A minibinder against Cas2

The starting design was a 67-residue minibinder, with three helices and a short strand, modelled against the sheet and neighbouring loops of the CRISPR-associated endoribonuclease Cas2 from Aquificota.

Target: MAMKNWVIVYDISDNKNRLKVARILKTAGFHIQRSTFYITDMGKNQVEKLVDRLRPYLNEKTDRFFVYPVEDMEVAEGYFIKPWDIFVI

Starting design: SKDEDIEELEELLIAFAKSNDEKIFSKVIDLISRINGKPLFGIDPDDEKISKIISEFLKIKKEIKKQ

The two are predicted to dock like this:
């Protein structure tokens, strides 16, 4: 199975659902910016399963959720090795 | 046209990377939705041009965080 890196960009209207989606995405990747996550080393089938876990929290009428592969793996890996919003001394 | 939309997306993503501005992000989402032709759940990553633009956005974010 070919492993890739991915970016997820989303806009979720319901605040509770948005928080739940962010919590799930944090187990798989890194929050880089407002409603944008970066995921490393995941096959397309694994990403599809992740999206399936998120579907109950996505409203087809109001929400947007997009997944794109990213091609510059070396730059992305250097950027996303650690969560940038958390420092532990 | 889609070519014009893709150029605008590149500019908006660069601006969003620098500012984290909610209004710019809203334009990014609207533009992605228009390019994909659907309002939801675009898991089909076949558009190579969008993927390259997003990769450039990541490079810009990395450079900004180094500052």
């Amino acid at each position: 199975m070919a492993m890739k890196n991915w970016v997820i960009v989303y806009d979720i209207s319901d605040n509770k659902n948005r928080l739940k989606v962010a919590r799930i995405l944090k187990t798989a990747g890194f929050h880089i910016q407002r409603s944008t996550f970066y995921i490393t080393d995941m096959g397309k089938n694994q990403v599809e399963k992740l999206v399936d876990r998120l579907r109950p929290y996505l409203n087809e009428k109001t929400d947007r959720f997009f997944v794109y592969p990213v091609e510059d793996m070396e730059v992305a890996e250097g950027y996303f090795i650690k969560p940038w919003d958390i420092f532990v001394i | 046209s889609k070519d014009e939309d893709i150029e605008e997306l590149e500019e908006l993503l660069i601006a969003f990377a620098k500012s984290n501005d909610e209004k710019i992000f809203s334009k990014v989402i609207d533009l992605i939705s228009r390019i994909n032709g659907k309002p939801l759940f675009g898991i089909d990553p076949d558009d190579e041009k969008i993927s390259k633009i997003i990769s450039e956005f990541l490079k810009i974010k990395k450079e900004i965080k180094k500052q």

Binder helices 2 and 3 laid F25, I29, I32, I50, I54 and L58 across a largely hydrophobic face that included target V7, V9, F66, Y68 and V70. The binder's strand ran beside target F65 and V67, while its F16, N20 and E22 met target Q33 and R34. All structures here were computed, and the outcomes describe predicted interface quality, untested by experiment. Each design was made from the best one so far, called the template.

Design 1. N20→Q/K61→I changed binder residues that both hydrogen-bonded to target Q33, one from the loop after helix 1 and one from helix 3. K61 also lay against target Y79. The pair was predicted to destabilize the complex, and no reliable pose emerged. Isoleucine cannot make lysine's side-chain hydrogen bond, and glutamine may have overreached, but the effects could not be separated.

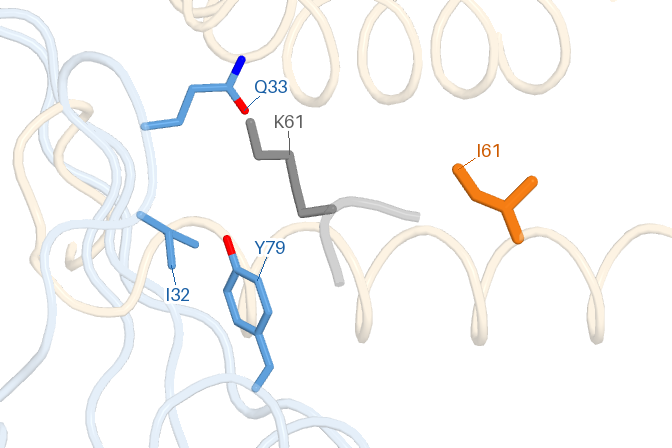
K61→I laid onto the template's pose near target I32, Q33 and Y79, with the old side chain gray, the new one orange and target residues blue. Dashes in these pictures mark polar contacts in a single prediction; a bond that most other predictions lack is treated as absent in the text.

Design 2. K59→R altered a helix 3 residue that had no lasting contact with the target. It was predicted to leave binding about unchanged, and the template stayed. The arginine only grazed target M73, while binder K66 picked up target Y79. Exchanging positive side chains at the rim probably mattered little.

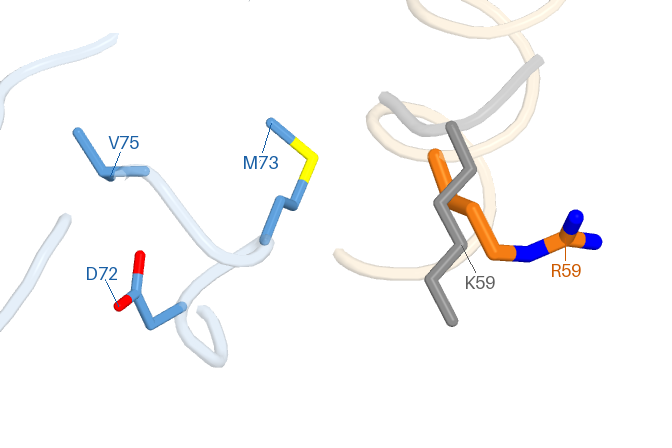
K59→R with target D72, M73 and V75.

Design 3. I32→V trimmed a binder helix 2 side chain that rested on target F66 and Y68. The predicted hold on the target became looser, and the binder could not be placed with confidence. Valine is just one carbon smaller, which suggested that reaching these rings took the full length of isoleucine.

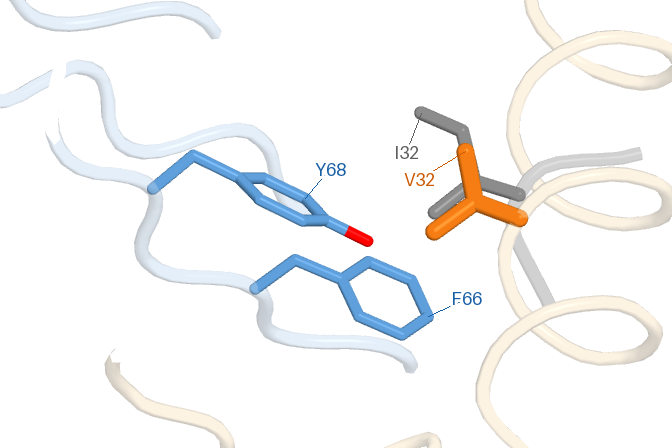
Binder I32→V with target F66 and Y68.

Design 4. L40→G/S55→T removed a loop leucine that touched target E60 and added a methyl group to a helix 3 serine hydrogen-bonded to the backbone of target E71. The calculation suggested better binding, and this became the template. G40 made a backbone hydrogen bond with target F65, and T55 kept the serine's bond while also packing against E71. Binder I29 gained target F66 and binder F57 gained target I32, though binder I43 left target V47. Glycine's flexibility may have helped the chain pair with the target's strand, but neither mutation was tested alone.

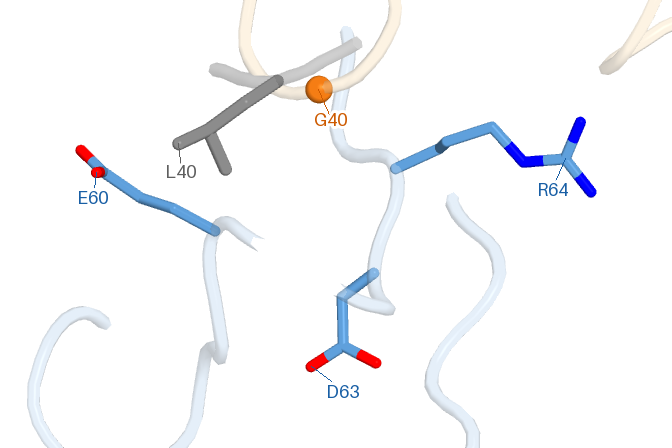
L40→G with target E60, D63 and R64.

Design 5. I50→H put an imidazole in helix 3 where isoleucine had leaned on target Y68. This made for a far worse predicted binder, with no dependable pose. A flat, polar ring was probably a poor substitute for an aliphatic group covering the tyrosine.

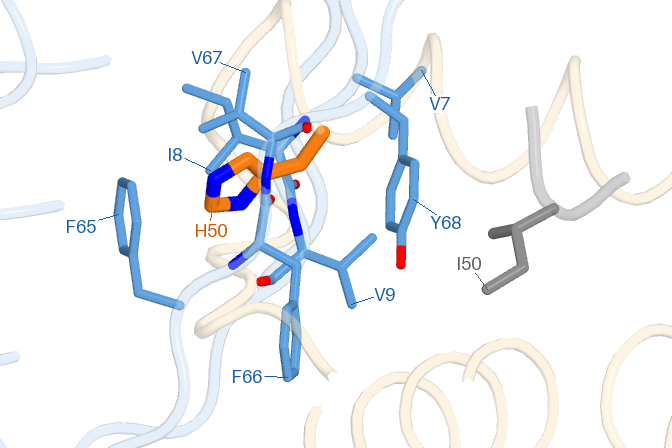
I50→H laid onto the template's pose, with target V7 to V9 and F65 to Y68.

Design 6. I32→L/L58→F reshaped two hydrophobic binder residues: I32, on target F66 and Y68, and L58 of helix 3, among target V7, Y38, V70 and M73. The pair was predicted to lose to the template on binding, and its placement was uncertain. Both positions stayed nonpolar, so shape was the likelier problem, at either site or both.

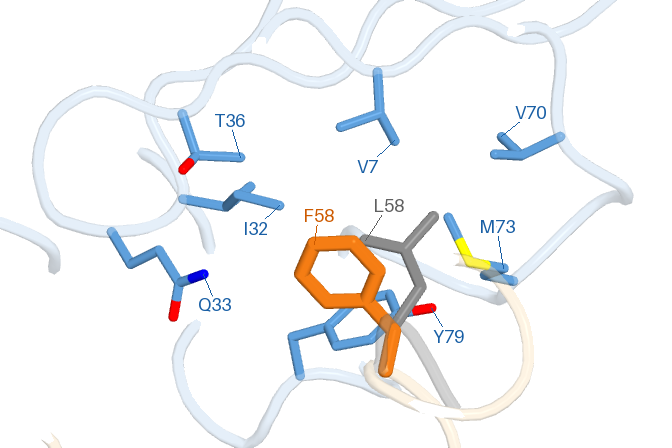
Binder L58→F in the double mutant, with target V7, I32, V70, M73 and Y79.

Design 7. I32→K brought a charge to the binder position lying on target F66 and Y68. It was predicted to destabilize the complex severely, and no convincing pose was found. Burying an ammonium group without an acidic partner is costly, which could explain why lysine fared worse than valine had.

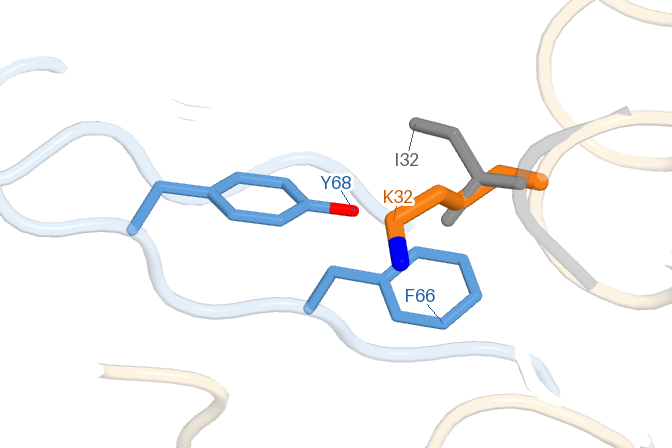
Binder I32→K with target F66 and Y68.

Design 8. L58→F, now alone, enlarged the binder side chain seated among target V7, Y38, V70 and M73. It was predicted to leave a poorer binder than the template, without a well-defined pose. The ring was probably too bulky for that hollow. Since this mutation was enough for a loss, design 6 said little about leucine at binder position 32.

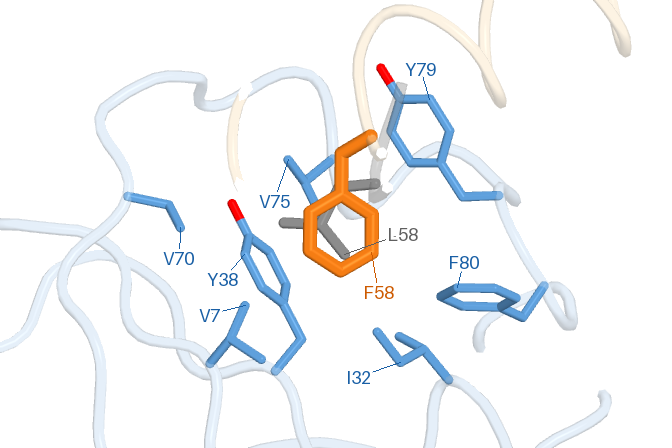
Binder L58→F with target V7, Y38, V70, Y79 and F80.

Design 9. I43→K/T55→Y replaced a strand residue touching target V51 and the threonine that packed and hydrogen-bonded at target E71. The modelled hold became far looser, and no trustworthy pose remained. Lysine may have put charge against a nonpolar patch, and tyrosine was probably too long to keep the bond to the E71 backbone. Either could have caused the loss.

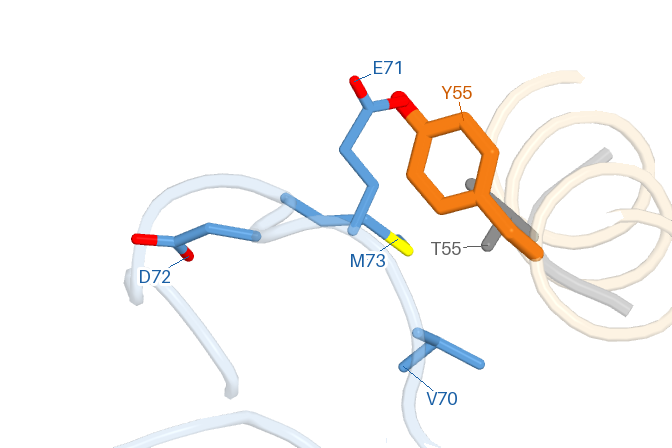
T55→Y laid onto the template's pose, with target V70, E71, D72 and M73.

Design 10. G42→S added a small polar side chain to a strand residue whose backbone hydrogen-bonded with those of target F65 and V67. The prediction pointed to much poorer binding, and the binder had no settled position. The strand pairing may have been disturbed, but the contacts did not explain why serine would do so.

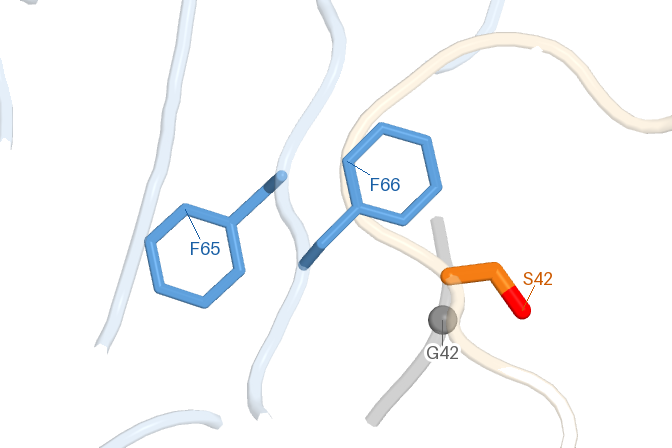
G42→S laid onto the template's pose, with target F65 and F66.

Design 11. N20→D exchanged amide for carboxylate at the loop residue that hydrogen-bonded to target Q33 and the backbone of target R34. This made for a better predicted binder and was carried forward. D20 packed against both residues, hydrogen-bonded with R34 and formed a salt bridge to it, while binder S33 gained target F66. Aspartate probably succeeded by adding a complementary charge while keeping asparagine's size and reach.

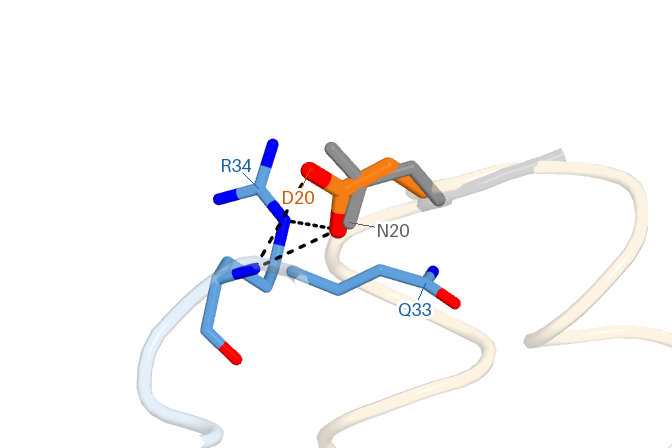
N20→D with target Q33 and R34.

Design 12. I29→V shortened a helix 2 residue that touched target V9, Y10, D11, R64 and F66. It roughly tied with the template on predicted binding and was not kept. Valine retained only D11 and R64, while binder F25 lost target Y10 and binder N36 lost target F66. The thinner packing might have suggested a penalty, so the contacts did not account for the tie.

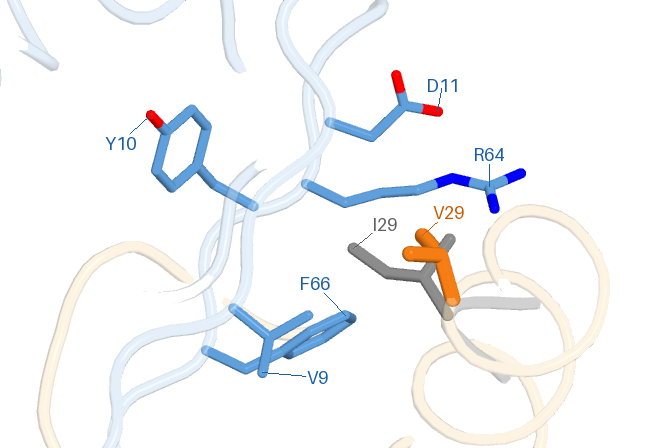
I29→V with target V9, Y10, D11, R64 and F66.

Design 13. D20→E/E22→D lengthened the binder acid that was salt-bridged to target R34 and shortened a helix 2 acid that only brushed it. The swap was predicted to destabilize the complex. D22 took over the salt bridge, but E20 lost the hydrogen bonds to R34 and merely rested on target Q33, and binder F25 lost target Y10. Charge pairing alone apparently could not replace the close fit of D20, though the mutations were not separated.

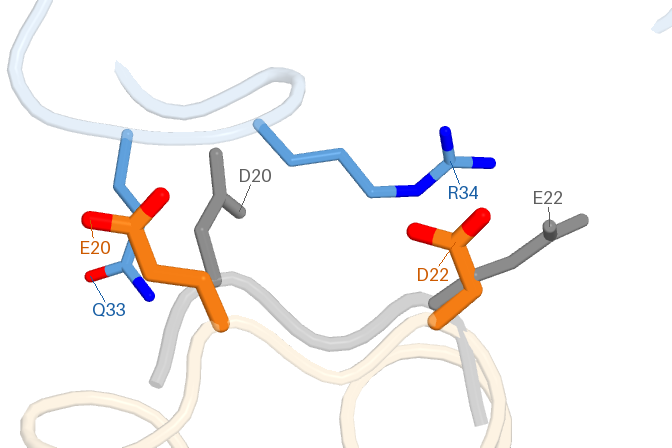
D20→E/E22→D with target Q33 and R34.

Design 14. D20→Y put a large, neutral ring in place of the aspartate engaging target Q33 and R34. The result was predicted to be a far poorer binder, and it could not be positioned reliably. Tyrosine gave up the charge and probably crowded a site that suited a short side chain.

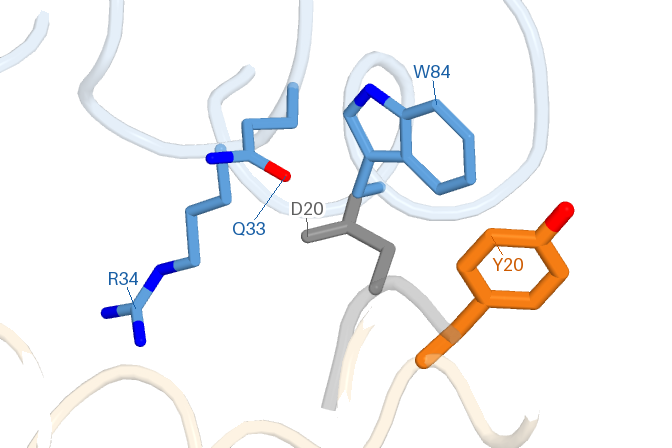
D20→Y with target Q33, R34 and W84.

Design 15. D47→N/K66→S neutralized a binder loop aspartate with no persistent target contact and a lysine at the end of helix 3 that skimmed target Y79. The predicted hold grew tighter, and both mutations entered the template. N47 lightly touched target Y68, S66 made no regular contact, and binder K61 gained target I32. These small shifts did not clearly explain the gain or show which mutation supplied it.

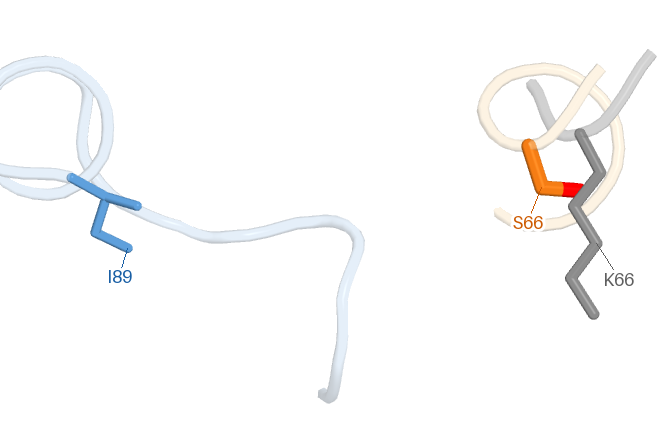
K66→S with target I89.

Design 16. G42→K placed a long side chain on the strand residue paired with target F65 and V67. The calculation favored it for binding, and it became the template. K42 kept the backbone hydrogen bonds and also lay against target F66, while binder K65 lost target Y79. Lysine's methylene chain could plausibly cover the ring as serine could not, so serine's result was unlikely to reflect a simple lack of room.

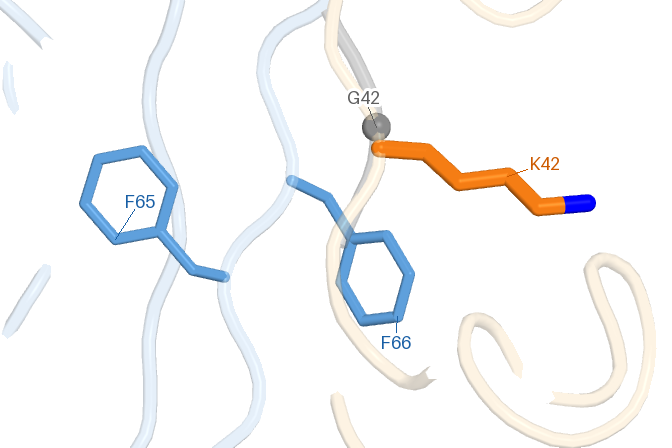
G42→K with target F65 and F66.

Design 17. I54→F enlarged a helix 3 residue nestled among target V7, Y68 and V70. This made for a much worse binder in the prediction. The pose shifted, and F54 met target F80 instead. Binder F16 came off target R34, binder F41 came off target V51, and binder D30 lost its salt bridge to target R64. The ring probably did not fit the original site and displaced the binder.

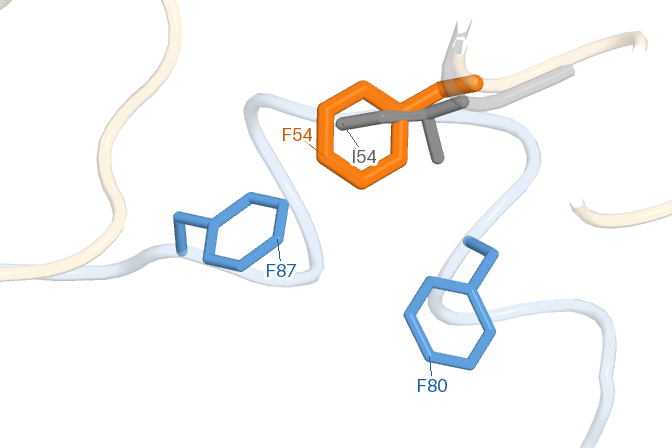
I54→F with the old binder laid onto the new pose, near target F80 and F87.

Design 18. S26→K/S33→D added charges to binder helix 2, where S26 had no stable target contact and S33 touched target F66. The pair lost to the template on predicted binding. Even so, K26 formed a salt bridge with target D11, and D33 formed one with target R64 while still touching F66. Binder F41 traded target V51 for E60 and D63, and binder F25 and N36 lost target Y10 and F66, respectively. The new ion pairs may not have repaid the cost of desolvation and lost packing.

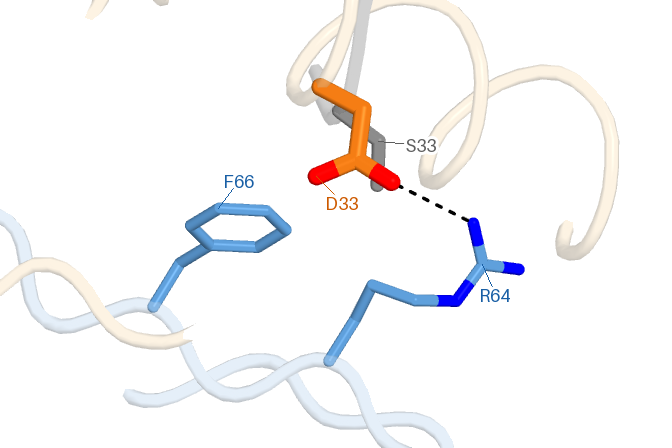
S33→D with target R64 and F66.

The best overall was design 16, which carried N20→D/L40→G/G42→K/D47→N/S55→T/K66→S. It was predicted to bind far better than the starting design, with a confidently modelled interface.

Final design: SKDEDIEELEELLIAFAKSDDEKIFSKVIDLISRINGKPGFKIDPDNEKISKIITEFLKIKKEIKSQ

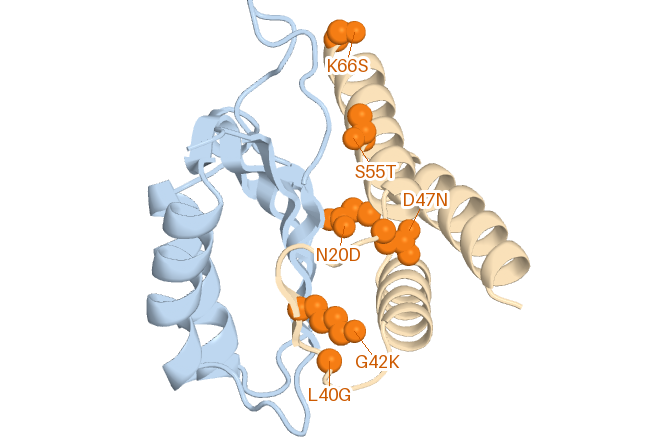
The final complex, with the target pale blue, the binder pale orange and side chains that differ from the start as orange spheres.

Against this target, the predictions favored closely fitted aliphatic side chains on the sheet: binder I32 on target F66 and Y68, binder I50 on Y68, and binder I54 and L58 around target V7 and V70. They also favored a binder strand paired with target F65 and V67, with a long side chain such as lysine at binder position 42 to lie on F66. In the best model, glycine at 40 led into that strand, its hydrophobic F41 and I43 covered target V51, and binder T55 bonded to the backbone of target E71, although none of these was tested singly. At target Q33 and R34, the preference was for a short acid, aspartate, at binder position 20.

The predictions argued against aromatic rings at binder positions 20, 54 and 58, valine or lysine at 32, histidine at 50, serine at 42, and salt bridges gained at the expense of existing packing or hydrogen bonds.